# Side-chain swaps at an antibody interface with a glutaredoxin domain

A surface crowded with lysine, arginine and glutamate poses an awkward chemical problem: its charges are well solvated, and a binder must compensate for the water it displaces. The target here, a glutaredoxin domain-containing protein from Flavobacteriales, presents such a surface across a strand, a loop and neighbouring helices.

Target sequence: MKHIPKIKLYGTKTCHKTNYYKTFLDEKKLPYQFLDVLENENHADELRNLYTNKKLNFPTIIIGNKKLRNPREAELHKWFEKLIHS

Starting antibody Fv: VH: QVQLVQSGAEVKKPGSSVKVSCKASGGIFSDYEWSWVRQAPGQGLEYLGYIVLKYGILRYNQKFKGRVTITADKSTSTAYMELSSLRSEDTAVYYCARDRNDDEYITPAAYWGQGTMVTVSS VL: DVVMTQSPLSLPVTLGQPASISCRSSQSLDGQDDPDPLYWFQQRPGQSPRRLIYKVSNRDSGVPDRFSGSGSGTDFTLKISRVEAEDVGVYYCMQGFEIPDTFGQGTKLEIK

The predicted pose of the binder on its target:
């Protein structure tokens, strides 16, 4: 049985790296909330408030309590395996 | 203990290709990020790209635009870097490197091979 | 590409004295609550590079505690509190924030 923490993906629909991460999550059938930071200023403000520098850097992925700001693709895969395990 | 052992020095003519190997010990080969970095004589370090077999990840420095091919063979625990259309400025030591996973961070280029000298001369 | 600029490029130091190497990135590496992906490497004469510091300030295993890293955003520093003869070599910073990873030009540390 998989333990599935809350997953949030902040990014944009036109960002290649954001779309890679959406595909990754969809293929693994993982529930996540996509938060478009260009189409919704509330989502942009939420992302700015995740970090003390208030910068709008995307993509950003939250896996439970782990925050991954612009993660390297290999890093993303490894963290998902580590954090999403039954 | 991680060891990365690379193939021996090569002397090549312009226009040819070279394929450097990096045989790894320790851990599960397909799980790691295998990077390639080169260093021309008297110069700094230059990144070429990386592969992670388990996830089908393959990324290149666009500077080399199709001249670099990075592959890996899980059955022999060996990563490869091939550079084609060689020029004199490709004369360099070519290094492989592996990432490291610890409890909090996954970080690149933690372990390095001994390097492979590739000399391109007419 | 992110350009990494080191200063100085040549660093003659008296044995036992401190040394400091600066590294500046052309764009912010800002990780904040997740430390910036900034790494330091040492290359002794005739050897492969060796990673000293990962994620700004974390020493790799076996790296003496006289080596320390600091900084954030665009400005990073490697310090050696008391230079020893074995510290001779070239030091590189590297960013892992954006592909391709890029290195500084190197700082050659020599004993004067």
């Amino acid at each position: 049985m998989k333990h599935i923490p809350k997953i949030k993906l902040y990014g944009t629909k036109t960002c290649h790296k954001t779309n890679y991460y959406k595909t990754f999550l969809d293929e693994k059938k993982l529930p996540y909330q996509f938060l478009d930071v260009l189409e919704n200023e509330n989502h942009a403000d939420e992302l700015r408030n995740l970090y003390t520098n208030k910068k709008l850097n995307f993509p950003t992925i939250i896996i439970g309590n782990k925050k991954l700001r612009n993660p390297r693709e290999a890093e993303l895969h490894k963290w998902f395996e580590k954090l999403i395990h039954s | 203990q991680v060891q990365l052992v690379q193939s021996g020095a090569e002397v090549k003519k312009p226009g040819s290709s070279v394929k450097v190997s990096c045989k790894a010990s320790g851990g599960i080969f397909s799980d790691y990020e295998w990077s390639w970095v080169r260093q021309a004589p008297g110069q700094g370090l230059e990144y070429l790209g990386y592969i992670v077999l388990k996830y089908g990840i393959l990324r290149y420095n666009q500077k080399f635009k199709g001249r670099v091919t990075i592959t890996a063979d899980k059955s022999t625990s060996t990563a490869y870097m091939e550079l084609s259309s060689l020029r004199s400025e490709d004369t360099a030591v070519y290094y492989c490197a592996r990432d490291r996973n610890d409890d909090e961070y996954i970080t690149p280029a933690a372990y390095w091979g001994q390097g492979t000298m590739v000399t391109v001369s007419s | 590409d992110v350009v990494m600029t080191q200063s100085p490029l040549s660093l003659p130091v008296t044995l036992g004295q401190p040394a400091s190497i600066s590294c500046r990135s052309s764009q912010s590496l800002d990780g904040q609550d997740d430390p910036d992906p900034l790494y330091w490497f040492q290359q002794r004469p005739g050897q492969s590079p060796r990673r000293l510091i990962y994620k700004v300030s974390n020493r790799d295993s076996g790296v003496p505690d006289r080596f320390s890293g600091s900084g954030s955003g665009t400005d990073f520093t490697l310090k050696i509190s008391r230079v020893e003869a074995e510290d001779v070599g070239v030091y590189y910073c590297m960013q892992g924030f954006e592909i391709p990873d890029t290195f500084g030009q190197g700082t050659k540390l020599e004993i004067k």

Numbering is sequential along each chain, and binder residues are labelled heavy or light. All structures and effects on binding are computed predictions, and none has been measured. Each round modifies the current lead, the best design so far, and is compared with it.

## 1. Light D30T

Light Asp30, in CDR-L1, grazes target Lys55, Asn57 and Arg69. The binder carrying D30T is predicted to underperform the current lead. It has no reliable pose, though losing a negative charge near basic residues is a plausible cause.

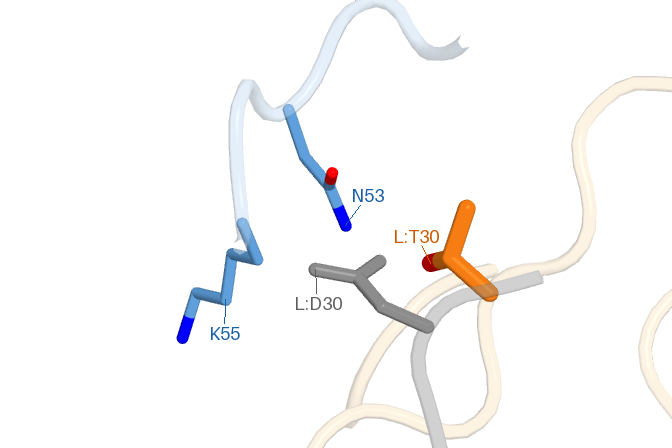
Light D30T beside target Asn53 and Lys55, with the old side chain gray, the new one orange and target residues blue. Only one of the repeated predictions is pictured each time, with dashes for its possible hydrogen bonds; the text counts only contacts that most of the models share.

## 2. Heavy Y32F

Heavy Tyr32, in CDR-H1, only brushes target Lys78. The Y32F variant and the current lead are expected to bind about equally, so the lead stands. Phenylalanine keeps the same marginal contact, suggesting that the hydroxyl contributes little.

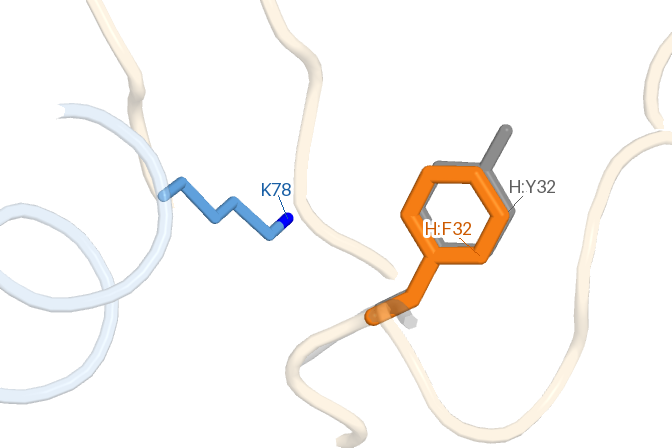
Heavy Y32F beside target Lys78.

## 3. Heavy Y55P/light D30E

Heavy Tyr55, in CDR-H2, rests against target His77, Lys78 and Glu81 and hydrogen-bonds to Glu81, while light Asp30 grazes target Lys55, Asn57 and Arg69. The pair gives a worse predicted binder, whose placement is uncertain. Proline removes the aromatic ring and constrains the backbone, but its effect is not isolated.

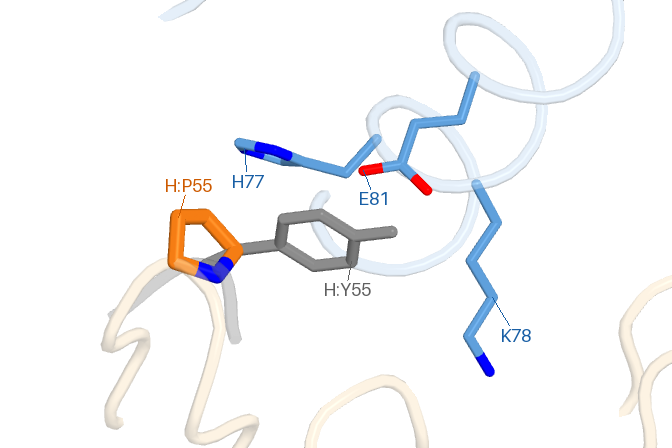
Heavy Y55P, laid onto the earlier design's pose, beside target His77, Lys78 and Glu81.

## 4. Heavy Y55T/light F97Y

Heavy Tyr55, on the target helix, now changes alongside light Phe97 of CDR-L3, which meets target Asn70 through packing and a backbone hydrogen bond. Predicted affinity falls, and no dependable pose emerges. Threonine may cover too little of the helix, or the added hydroxyl at light 97 may fit poorly.

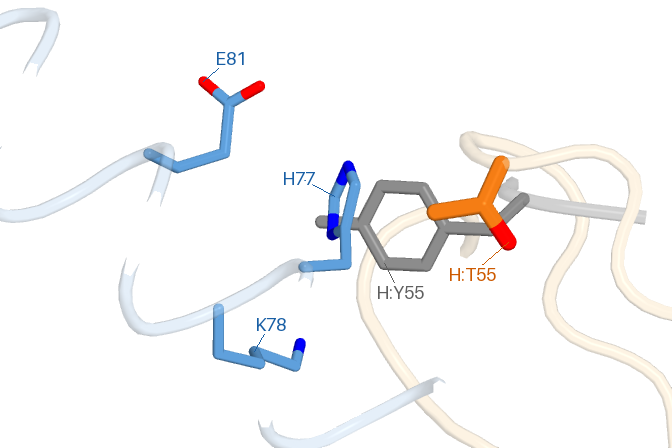
Heavy Y55T beside target His77, Lys78 and Glu81.

## 5. Heavy Y32K/K54Y

Heavy Tyr32 brushes target Lys78, and heavy Lys54 forms a salt bridge with target Glu81. This variant is modelled to bind less well than the current lead. Its geometry is unresolved, but either removing the bridge or placing lysine near lysine could be responsible.

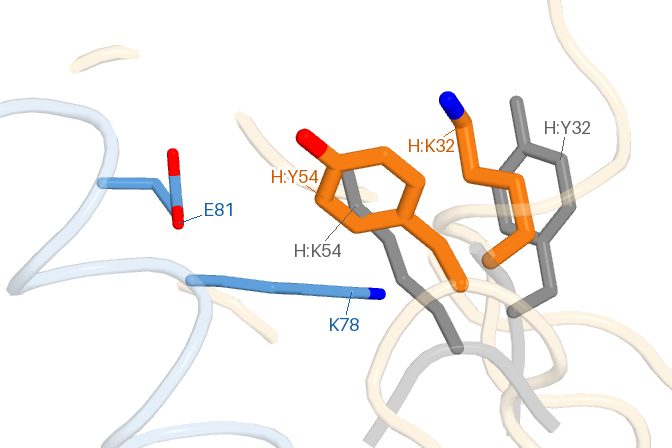
Heavy Y32K/K54Y beside target Lys78 and Glu81.

## 6. Heavy Y105S

Heavy Tyr105, in CDR-H3, makes glancing contact with target Trp79. Against the current lead, Y105S is predicted to bind about the same, and it is not retained. Serine has no lasting contact. Heavy Asp103 gains a salt bridge with target Lys82 while heavy Glu104 loses its backbone hydrogen bond to target Lys66, changes that may offset each other.

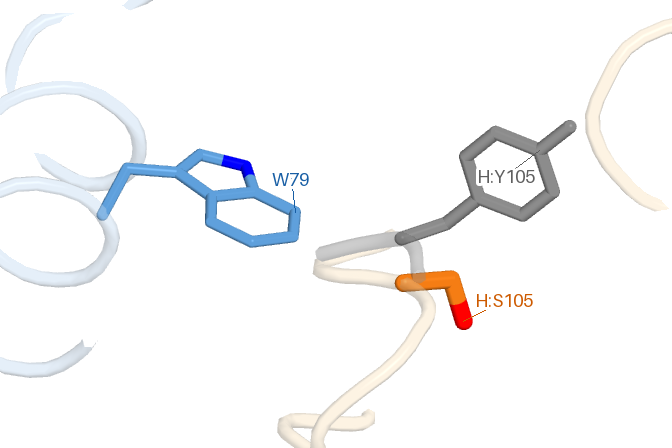
Heavy Y105S beside target Trp79.

## 7. Light I99D

Light Ile99, in CDR-L3, scarcely reaches target Arg72. I99D gives a far better predicted binder and becomes the current lead.

The aspartate holds no steady contact, but the pose shifts. Heavy Tyr50 settles against target Arg72, and heavy Asp102 and Glu104 gain backbone hydrogen bonds to target Lys78 and Lys82, respectively. Target Glu81 loses its bridge with heavy Lys54 and its packing with heavy Tyr55, and heavy Ile57 leaves target His77. Direct contacts at light 99 do not explain the gain; an acid near target Arg72 may favor the new orientation.

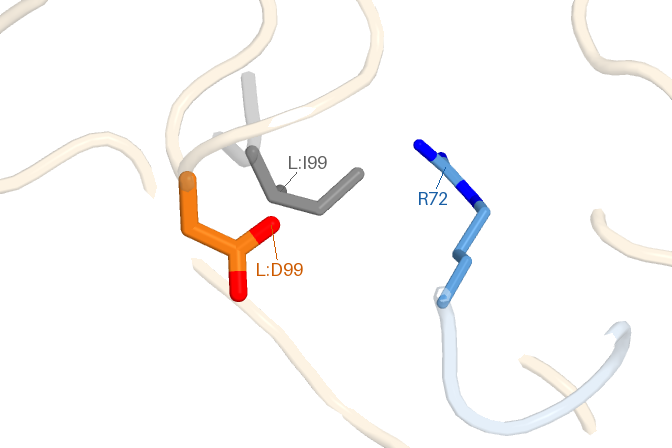
Light I99D beside target Arg72.

## 8. Heavy P108W/light F97Q

Heavy Pro108 lies against target Arg72. Light Phe97 now covers target Arg69 and Asn70, keeping its backbone bond to the latter. The swaps bring a large loss of predicted affinity.

Tryptophan contacts target Arg72 and Glu75, but glutamine only skims target Asn70. The pose shifts and forfeits the contacts gained in round 7. Added bulk, lost aromatic packing or both may be responsible.

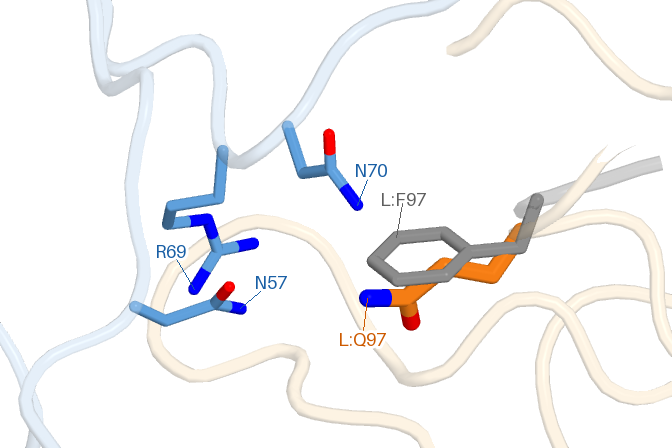
Light F97Q beside target Asn57, Arg69 and Asn70.

## 9. Light G31A

Light Gly31, in CDR-L1, shares a backbone-to-backbone hydrogen bond with target Arg69. Carrying G31A, the binder is predicted to fall far short of the current lead. That bond disappears, as do the bond from heavy Glu104 to target Lys82 and the packing of light Asp34 against target Trp79. Even a methyl group may obstruct the close approach or backbone conformation that glycine permits.

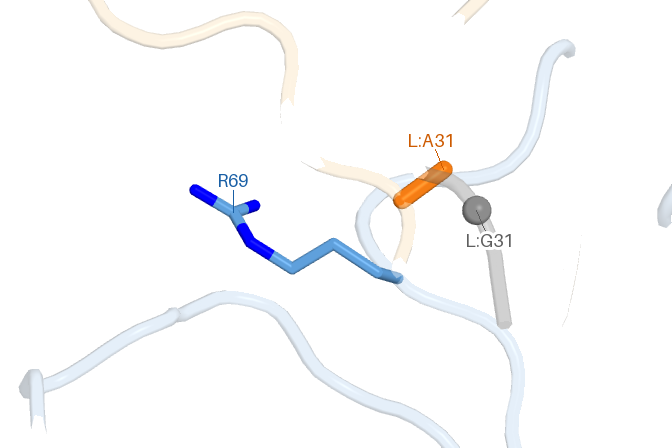
Light G31A beside target Arg69.

## 10. Heavy Y55W

Heavy Tyr55 now leans on target His77. Compared with the current lead, Y55W is expected to bind far more weakly.

Tryptophan spreads across target Ala74, His77 and Lys78. However, heavy Tyr50 leaves target Arg72, and heavy Glu104 and light Gly31 lose their backbone bonds to the target. The larger ring appears to gain local packing at the expense of the wider fit.

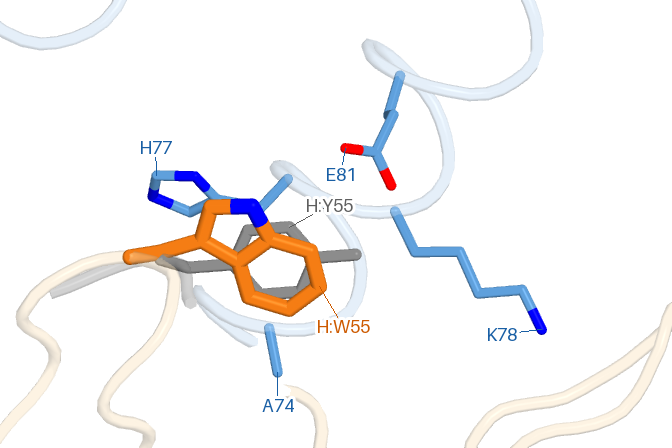
Heavy Y55W, with the old binder laid onto the new pose, beside target Ala74, His77, Lys78 and Glu81.

## 11. Heavy I57V/R59S

In CDR-H2, heavy Ile57 sits against target Tyr20 and Glu73, and heavy Arg59 forms a salt bridge with that glutamate. Shortening both gives a far worse predicted binder, with no trustworthy pose. Reduced packing and lost charge pairing are plausible causes that cannot be separated here.

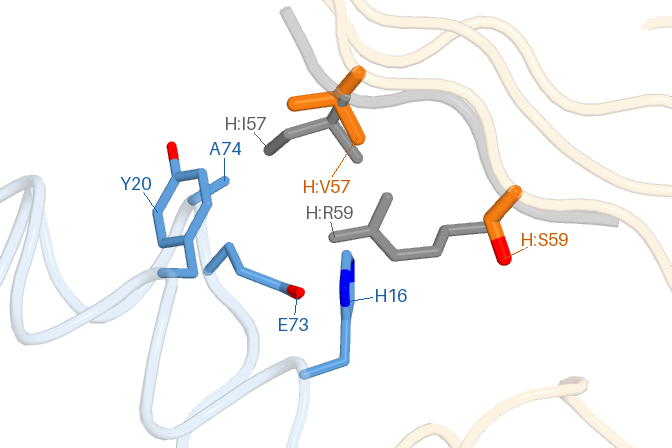
Heavy I57V/R59S, laid onto the earlier design's pose, beside target His16, Tyr20, Glu73 and Ala74.

## 12. Heavy I106M/light D30Q

Heavy Ile106 nestles against target Ala74 and Lys78, with a backbone hydrogen bond to Glu75. Light Asp30 makes a backbone bond to target Arg69. Computed affinity drops sharply.

Methionine keeps the packing but not the bond, whereas glutamine keeps its bond. Light Gly31 and Asp33 lose their backbone pairing with target Arg69 and Lys67, suggesting that one or both swaps unsettle CDR-L1 along the strand.

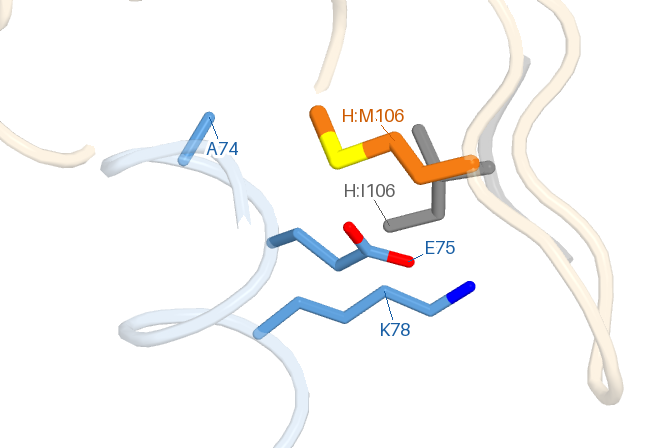
Heavy I106M, with the old binder laid onto the new pose, beside target Ala74, Glu75 and Lys78.

## 13. Heavy Y55E/I106L

Heavy Tyr55 touches target His77, and heavy Ile106 engages target Ala74, Glu75 and Lys78. With both swaps, the binder is predicted to underperform the current lead by a wide margin. It cannot be placed reliably. Exchanging a ring for a charge, or moving the aliphatic branch, may spoil the fit against the helix.

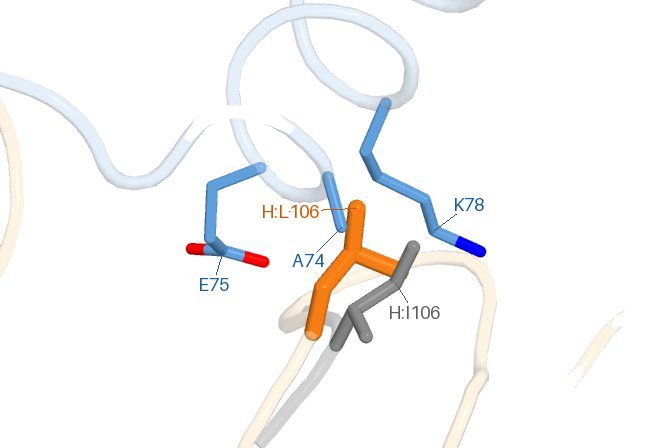
Heavy I106L, laid onto the earlier design's pose, beside target Ala74, Glu75 and Lys78.

## 14. Light G31N

Light Gly31 pairs its backbone with that of target Arg69. Relative to the current lead, G31N binds far more weakly in the prediction. Asparagine merely grazes that arginine, and the losses extend to heavy Tyr50, Glu104 and Ile106. A polar side chain seems no easier to accommodate than a methyl group.

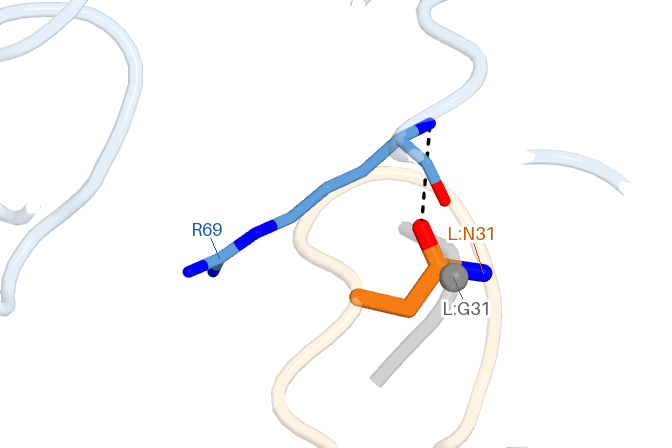
Light G31N beside target Arg69.

## 15. Heavy D99S/light Q32Y

Heavy Asp99, which bridges to target Lys78 in the starting design, has no persistent contact in the current lead. Light Gln32 lies against target Tyr51 and Lys67. The pair yields a better predicted binder, and both swaps are carried forward.

Tyrosine keeps those contacts and extends to target Arg69. Heavy Glu33 gains packing against target Arg72 and Ala74, while heavy Asn101 loses its hydrogen bond to target Lys78. An aromatic face plausibly suits the long basic side chains, although neither swap can be credited alone.

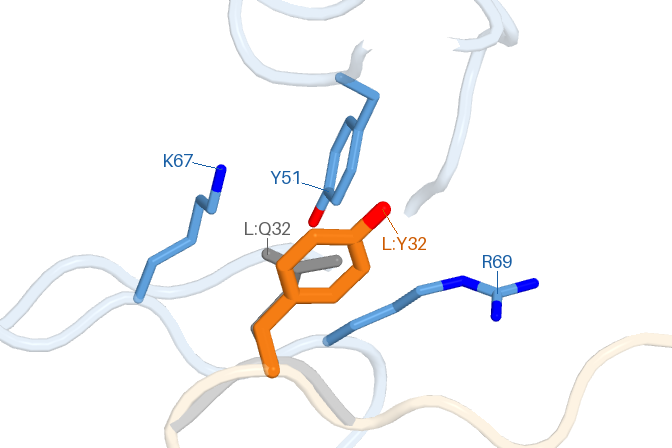
Light Q32Y beside target Tyr51, Lys67 and Arg69.

## 16. Light G31S

Light Gly31 retains its backbone pairing with target Arg69 in the new lead. G31S causes a large predicted loss of affinity. Serine only skims target Lys67, Leu68 and Arg69, and the same outlying contacts disappear as with alanine. This again suggests that the position tolerates side chains poorly.

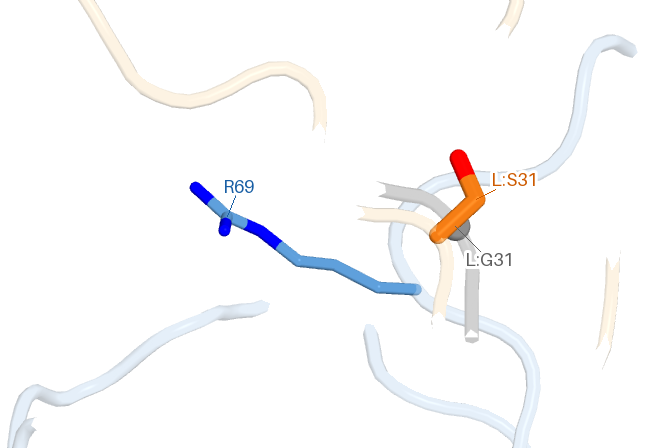
Light G31S beside target Arg69.

## The resulting design and what the target favors

The best design, from round 15, carries heavy D99S/light Q32Y/light I99D and is predicted to bind far better than the start, with a confidently modelled interface.

Final sequence: VH: QVQLVQSGAEVKKPGSSVKVSCKASGGIFSDYEWSWVRQAPGQGLEYLGYIVLKYGILRYNQKFKGRVTITADKSTSTAYMELSSLRSEDTAVYYCARSRNDDEYITPAAYWGQGTMVTVSS VL: DVVMTQSPLSLPVTLGQPASISCRSSQSLDGYDDPDPLYWFQQRPGQSPRRLIYKVSNRDSGVPDRFSGSGSGTDFTLKISRVEAEDVGVYYCMQGFEDPDTFGQGTKLEIK

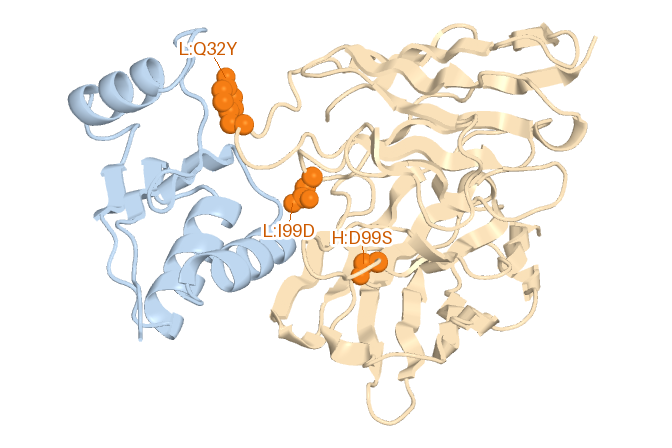
The final complex, with the target pale blue, the binder pale orange and side chains that differ from the start as orange spheres.

Along the target strand, the predictions favor close backbone pairing through light Gly31 and Asp33. Glycine is the clearest preference, since alanine, asparagine and serine each fare far worse. Aspartate is preferred to threonine at light 30, and the aromatic rings of light Tyr32 and Phe97 both lie against target Arg69.

Around target Arg72, the favored design combines salt bridges from heavy Glu33 and light Asp101 with packing from heavy Tyr50 and Pro108. Aspartate is strongly preferred to isoleucine at light 99, despite ending up close to target Glu73, which pairs with heavy Arg59.

Against the helices, the predictions favor keeping tyrosine at heavy 55 and isoleucine at heavy 57 and 106, though the isoleucines are tested only in paired swaps. Heavy 32 and 105 appear more tolerant in the starting design. The changes to avoid are a side chain at light 31, a larger ring at heavy 55, and swaps that add local contact while sacrificing backbone hydrogen bonds elsewhere.